# Substitutions in a minibinder for pyridoxamine 5-phosphate oxidase

The starting design was a 92-residue helical minibinder modelled against pyridoxamine 5-phosphate oxidase from Bacteroidales. All structures and outcomes described here were computed, not measured.

Target: MEKALAFLKEHTTVALATVENDSPKIRVFQIMKQEGTVFYFATNPKKEIYSQLQQNRHVEFLVMDGNISVRVAGEASLQVADDVAQEIYRNNPVLHRFHNTYRTIAYFSIVAEKIDYYDLGTSPITFESYSLI

Starting design: GLKEIEKELEKAEKKLNKLAERADEKSDNPWIAGQMLLRVAKAVERLAKAGVYKKLDKVLEKAEDIVEDAINLKLKEAEQKAREVEKEAEKH

The two are predicted to dock like this:
Amino acid sequence: MEKALAFLKEHTTVALATVENDSPKIRVFQIMKQEGTVFYFATNPKKEIYSQLQQNRHVEFLVMDGNISVRVAGEASLQVADDVAQEIYRNNPVLHRFHNTYRTIAYFSIVAEKIDYYDLGTSPITFESYSLI
Amino acid sequence: GLKEIEKELEKAEKKLNKLAERADEKSDNPWIAGQMLLRVAKAVERLAKAGVYKKLDKVLEKAEDIVEDAINLKLKEAEQKAREVEKEAEKH
């Protein structure tokens, strides 16, 4: 599991999947903070992803680079601690280009329930799956 | 002088803010475009302080292309253009 977590620290642009009325929706998103197997993101209340997460908390995200990919399945929460929200705002200057205060941002966390690690460059191919529930 | 530098930086910042607003309106994830705009803003500041105003206009034009590439998920193209902007500013 440590390889997968290290890979995610180095590759923070992910494909993030949500559900809207039984349909998958996917977009490219940025991990803003990683705390063990908890991953934090930023959006705002006007975006489709915000309402999707309000209605269905089940999510997955995936990132790949070369032969290595990591997939995380878990549940989203729009309840992010205020001190964590302030930390994310402080540590990610990009947020300041769109928001004058951390309070106008809708943060969410994803608590991992399963993490999959693939390496297609090994013989045999590496696949490791870690259940956290 | 210093006053001219401040005037050019204010003008550039207004244009970069408009590009940020466009990215926010047109995409689910404005953070990629936003990150590239931070890199462009740094280059703009360096060029303005060096008095290289002709290249400043060119950099701001490229910023429009970078934001459009980011909105359309043409990330390699956006990155290449951002690197070109950074290399140009580093000459000064």

On the binder's first helix, Glu13, Asn17 and Ala20 met the target's Arg97, while Asp24 formed a salt bridge with the target's Lys47 and rested against its Phe98. The following loop ran past target residues Arg27 to Phe29. From the second helix, Trp31 lay among the target's Gln30, Met32, Ala42, Leu95 and Phe98, and Leu38 covered its Pro93 and Val94.

Each trial modified the incumbent, the best design so far, and was compared with it.

## Trial 1: D24Q

With D24Q in the first helix, predicted affinity decreased sharply. The binder's Asp24 had held the target's Lys47 through a salt bridge and a backbone hydrogen bond. Glutamine is longer and uncharged, so it cannot form that ion pair. This may explain the result, although no reliable bound structure emerged.

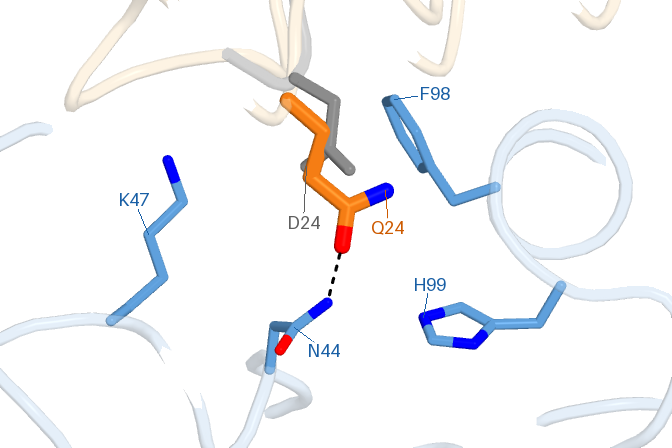
D24Q is shown with target residues Asn44, Lys47, Phe98 and His99, with the old side chain gray, the new one orange and the target's residues blue. These views use one predicted model apiece and draw its polar contacts as dashes; only those that persist from model to model count as bonds in the text.

## Trial 2: L38E

L38E, in the second helix, was predicted to strengthen binding. Leucine had packed against the target's Pro93 and Val94, whereas glutamate formed a salt bridge with its Arg97. The binder's Ile32 also gained contact with the target's Val28. Pairing with the arginine appeared more valuable than covering the nonpolar patch, and this variant became the incumbent.

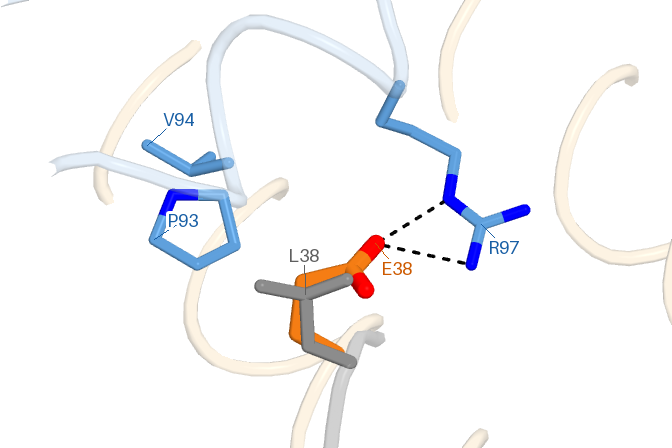
L38E is shown beside the target's Pro93, Val94 and Arg97.

## Trial 3: E13W/D28M/W31Y/Q35N

The E13W/D28M/W31Y/Q35N variant ranked better. In the binder's loop, Met28 removed a negative charge near the target's Glu48 and packed against its Arg27. In the second helix, Tyr31 gave up tryptophan's hydrogen bond to the backbone of target Ala42, but formed one to His99 and added packing on Val94. The binder's Asn35 gained a hydrogen bond to the target's Gln30.

Meanwhile, Trp13 in the first helix lost the salt bridge to target Arg97. The trial could not assign credit to any single substitution, and all four passed into the new incumbent.

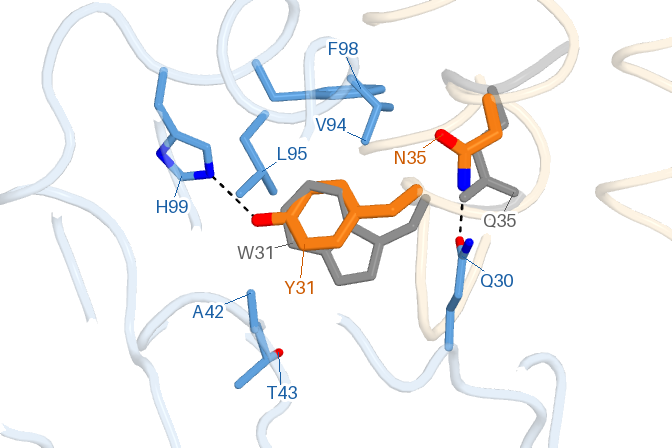
W31Y and Q35N are shown with target residues including Gln30, Ala42, Phe98 and His99.

## Trial 4: E38F

E38F was predicted to weaken binding greatly. Glutamate had by now combined its salt bridge to target Arg97 with packing on Pro93 and Val94. Phenylalanine kept only the Pro93 contact, and the binder's Pro30 lost touch with the target's Lys47. Nonpolar bulk again seemed a poor replacement for charge here, and Glu38 stayed.

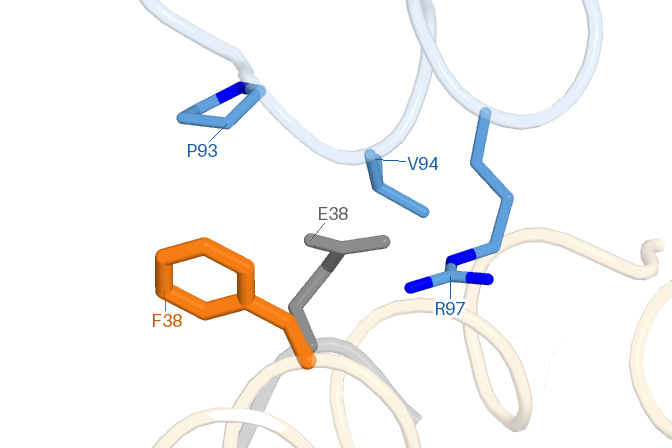
E38F is shown near the target's Pro93, Val94 and Arg97.

## Trial 5: W13E

Predicted affinity increased with W13E. Tryptophan had made no lasting contact, while the restored glutamate recovered its salt bridge to target Arg97. The combination in trial 3 had therefore probably improved despite E13W, showing how a group of substitutions can conceal a harmful member. The new incumbent met the arginine with a carboxylate from each of its first two helices.

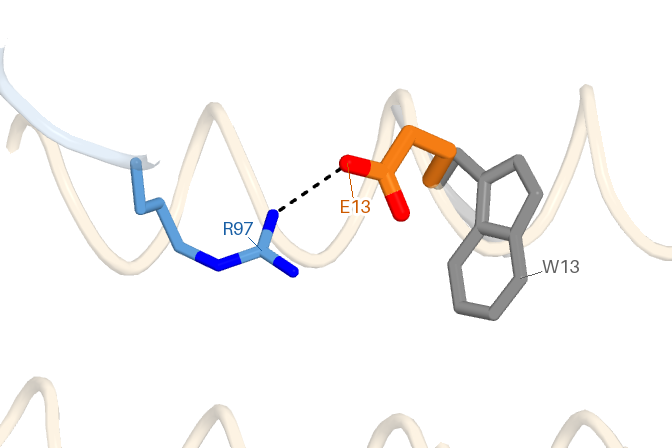
W13E is shown with the target's Arg97.

## Trial 6: E13A/M28F/I32L/E38T

The E13A/M28F/I32L/E38T variant ranked far worse. The binder's Ala13 lost steady contact with the target, and Thr38 only grazed target residues Val94 and Arg97. Its Phe28 still packed on the target's Arg27, while Leu32 kept target Val28 and exchanged Phe29 for Gln30. Losing the salt bridges to Arg97 was the likeliest cause, though the effects were not separated.

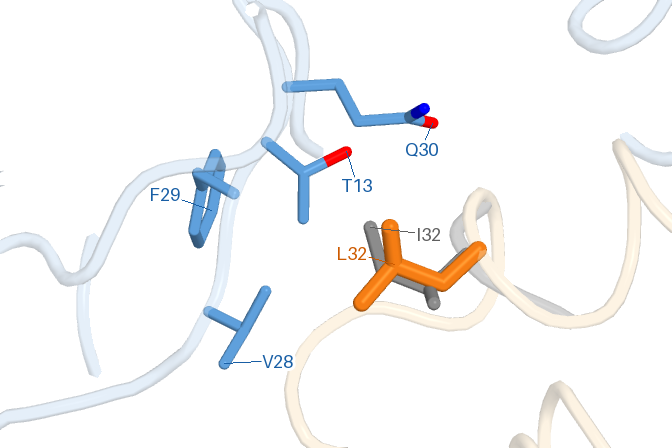
I32L is shown among the target's Thr13, Val28, Phe29 and Gln30.

## Trial 7: D24Y/P30W/L37E/E38I

D24Y/P30W/L37E/E38I brought a large decrease in predicted affinity, and the binder could not be placed reliably. In the incumbent, Asp24 paired with the target's Lys46 as well as Lys47, and Glu38 paired with its Arg97. Both charges were removed. A bulky tryptophan also replaced the binder's Pro30, which had fitted against target Lys47 and Phe98, while the binder's Leu37 no longer had a steady contact to lose. Several explanations were thus possible.

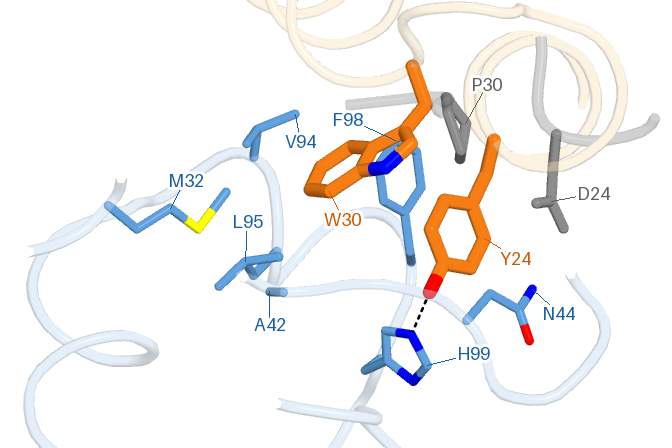
D24Y and P30W are shown with target residues including Asn44, Val94, Phe98 and His99.

## Trial 8: Y31T

With Y31T, the design was predicted to bind much more weakly and had no dependable bound arrangement. The binder's Tyr31 had packed on target residues Met32, Ala42, Val94, Leu95 and Phe98 and hydrogen-bonded to His99. Threonine also has a hydroxyl, but was presumably too short to fill this pocket or reach the histidine.

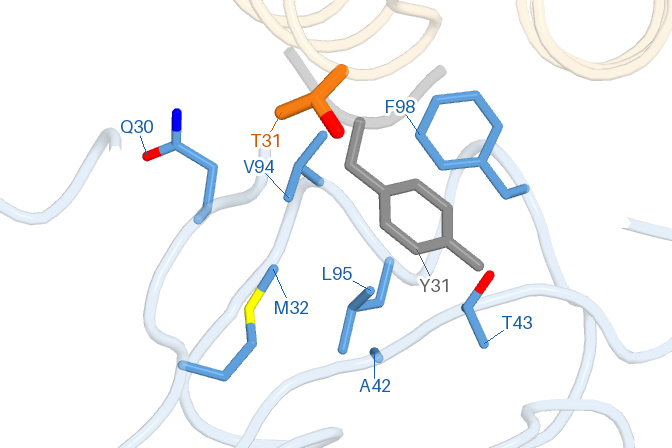
Y31T is shown with target residues including Met32, Ala42, Leu95 and Phe98.

## Trial 9: D24Y

D24Y alone ranked far worse, again without a trustworthy model of the complex. Tyrosine offered a ring that might have suited the target's Phe98, but no negative charge for its Lys46 and Lys47. This substitution was enough to cause a loss like that in trial 7, leaving the effects of its companions there unknown.

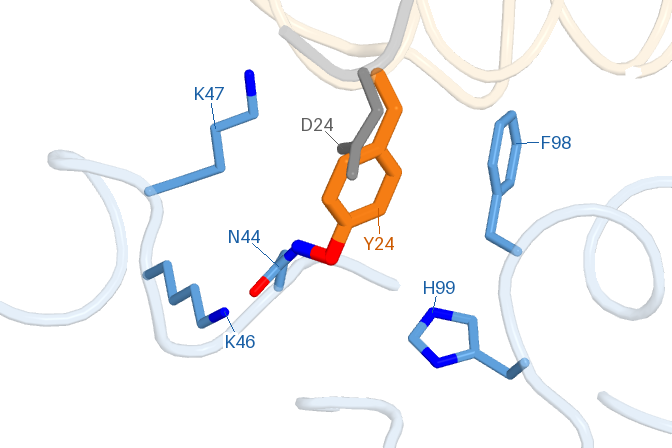
D24Y is shown near the target's Asn44, Lys46, Lys47, Phe98 and His99.

## Trial 10: N29M

In the binder's loop, N29M was predicted to weaken binding. Asparagine had hydrogen-bonded to the backbone of target Val28 and packed on Phe29. Methionine spread across target Val28, Phe29 and Gln30 but lost the hydrogen bond, and the binder's Leu73 lost its contact with Val28. The exposed strand backbone seemed to prefer a polar partner to broader packing.

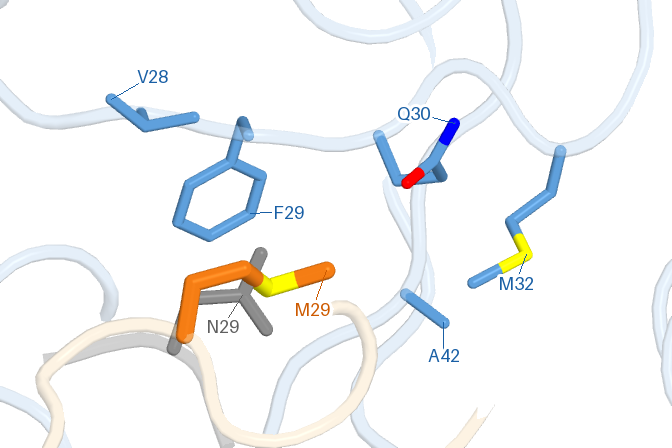
N29M is shown with target residues including Val28, Phe29 and Gln30.

## Trial 11: D24E/Y31W/I32T/N35Q

Predicted affinity decreased steeply for D24E/Y31W/I32T/N35Q, and no convincing complex was obtained. On the binder, Glu24 kept the charge but lengthened its reach, Trp31 lacked the hydroxyl that had met target His99, and Thr32 offered less nonpolar surface to target Val28 and Phe29. Gln35 lengthened the amide that had bonded to the target's Gln30. Seemingly conservative changes were costly together, but none could be singled out.

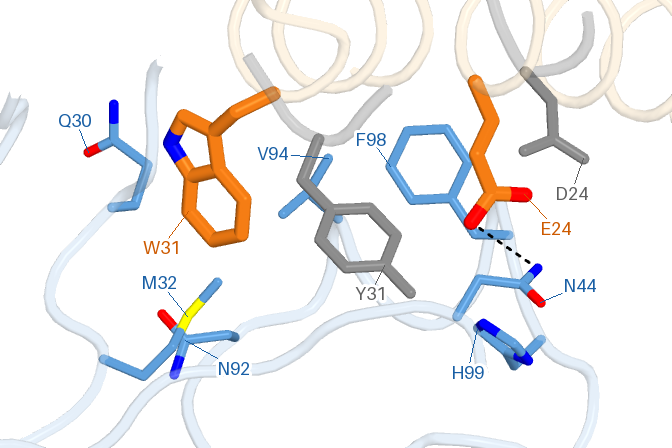
Y31W and D24E are shown with target residues including Met32, Asn44, Phe98 and His99.

## Trial 12: D24L

The D24L variant was predicted to bind far more weakly. Leucine kept the backbone hydrogen bond to target Lys47 and packed on Asn44 and Phe98, but the salt bridges to the lysines disappeared. The binder's Tyr31 also lost contact with target Met32 and gained a hydrogen bond to the Asn44 backbone. Together with the glutamine and tyrosine results, this suggested that position 24 needed its negative charge.

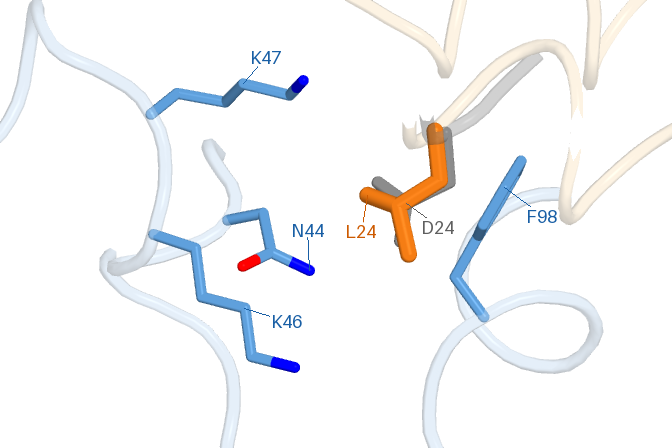
D24L is shown beside the target's Asn44, Lys46, Lys47 and Phe98.

## Trial 13: Y31W

Y31W by itself ranked much worse. Tryptophan regained its hydrogen bond to the backbone of target Ala42 but lost contact with His99 and Val94, and the binder's Pro30 no longer packed on target Lys47. Since threonine had also fared poorly, the pocket appeared to favor a ring bearing a well-placed hydroxyl. This reversal supported a contribution from W31Y in trial 3.

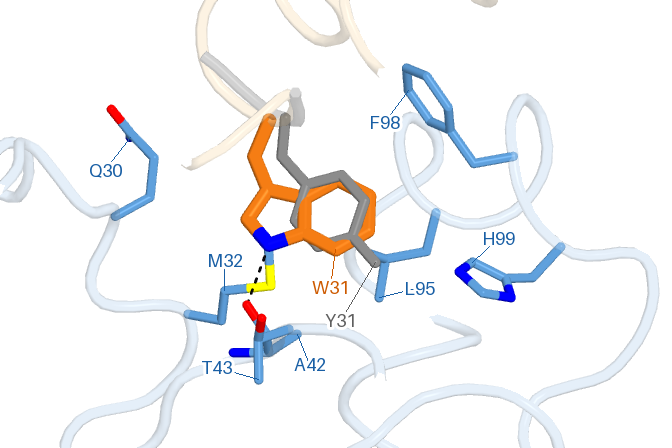
Y31W is shown with target residues including Ala42, Leu95, Phe98 and His99.

## Trial 14: G34I

G34I, in the second helix, was predicted to weaken binding severely, leaving the binder's placement uncertain. Gly34 had only brushed the target's Val94 and Phe98. A branched side chain probably had no room there, so the glycine may have mattered by allowing the helices of binder and target to approach closely.

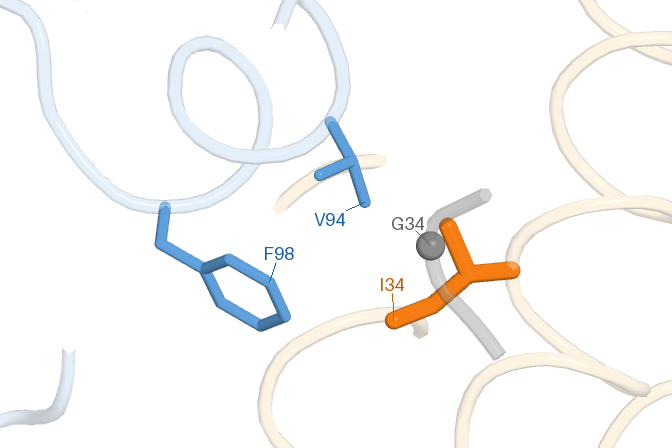
G34I is shown next to the target's Val94 and Phe98.

## Trial 15: E38G

For E38G, predicted affinity decreased greatly and no reliable binding geometry was found. Glycine removed the side chain that had paired with target Arg97 and packed on Pro93 and Val94, and it may also have loosened the binder's helix. Leucine, phenylalanine and glycine had now all ranked below glutamate, consistent with a need for charge.

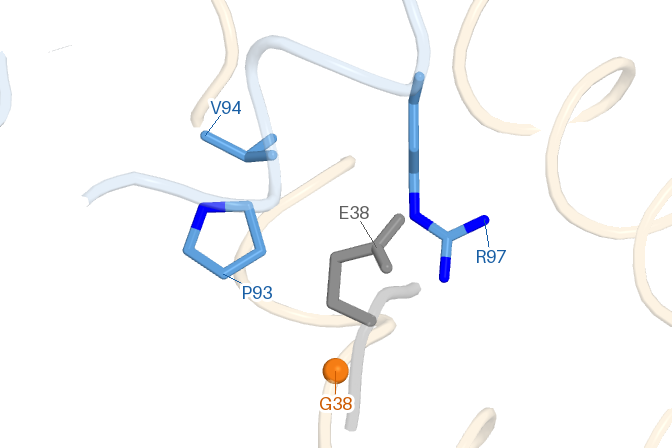
E38G is shown with the target's Pro93, Val94 and Arg97.

## Trial 16: L73F

L73F left predicted affinity essentially unchanged. Leu73, in a later loop of the binder, had packed on the target's Val28, whereas phenylalanine made no persistent contact. That packing seemed to contribute little, and the incumbent kept its leucine.

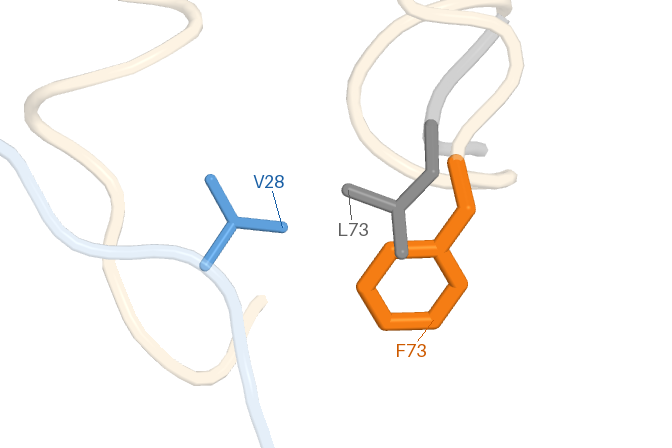
L73F is shown near the target's Val28.

## Trial 17: S27N

The loop substitution S27N ranked worse. Both serine and asparagine made a backbone hydrogen bond to the target's Lys47, so the contacts did not explain the difference.

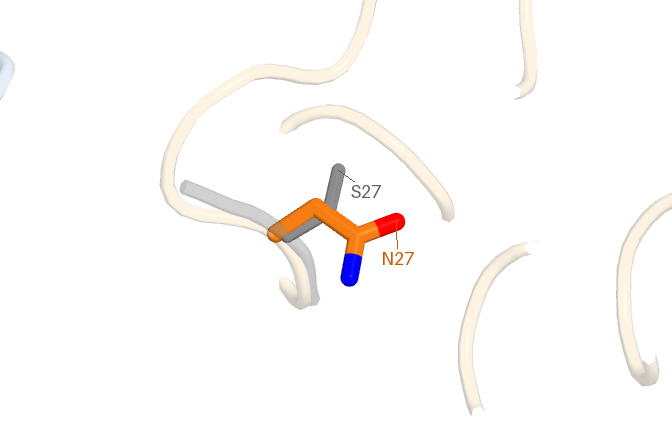
S27N is shown with no target residue close enough to be drawn.

## Trial 18: S27E

With S27E, the design was predicted to bind more weakly. Glutamate traded the hydrogen bond to target Lys47 for one to the Glu48 backbone, bringing like charges together. Neighboring contacts rearranged: the binder's Lys26 took up a backbone bond to Lys47, its Met28 left target Arg27, and its Asn29 switched from the backbone of target Val28 to that of Ala42. The binder's Glu38 also lost target Pro93. Repulsion may have contributed, but neutral asparagine had also ranked worse, suggesting that this loop position suited a small residue.

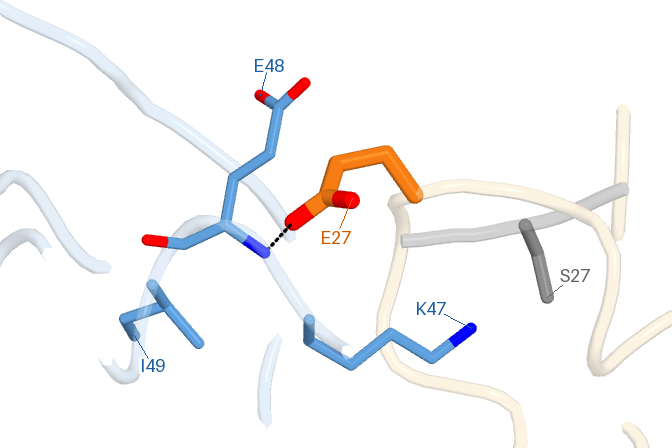
S27E is shown beside the target's Lys47, Glu48 and Ile49.

## The final design and what the target favors

The best design was the incumbent from trial 5, carrying D28M/W31Y/Q35N/L38E relative to the start. It ranked far better than the starting design, and its interface was predicted with confidence.

Final design: GLKEIEKELEKAEKKLNKLAERADEKSMNPYIAGNMLERVAKAVERLAKAGVYKKLDKVLEKAEDIVEDAINLKLKEAEQKAREVEKEAEKH

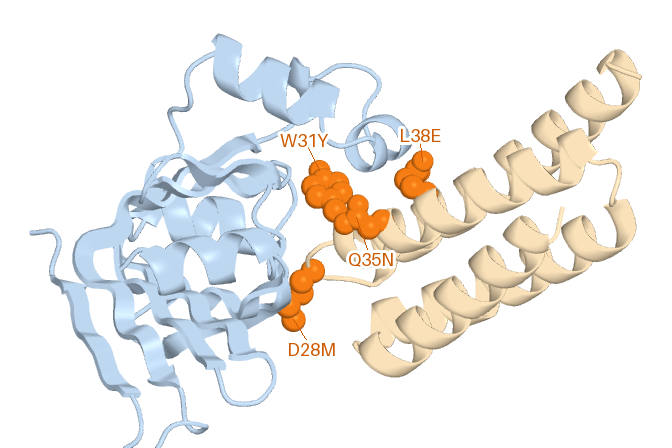
The final complex is shown with the target pale blue, the binder pale orange and the side chains that differ from the start as orange spheres.

The predictions favored acidic side chains facing the target's basic residues: Asp24 for Lys46 and Lys47, and Glu13 and Glu38 for Arg97. They favored tyrosine at binder position 31, filling the pocket around target Leu95 and Phe98 and bonding to His99. The binder's Gly34 and Ser27 were best left small, and its Asn29 supplied a polar partner for the backbone of target Val28. Binder residues Met28 and Asn35 belonged to the best design, but their separate contributions were not established.

The changes to avoid, by these predictions, were neutralizing those acids, replacing the tyrosine with a larger ring or a short side chain, adding bulk at position 34 and trading the hydrogen bond at position 29 for nonpolar packing. Negative charge near the target's Glu48 also appeared unfavorable, though less certainly.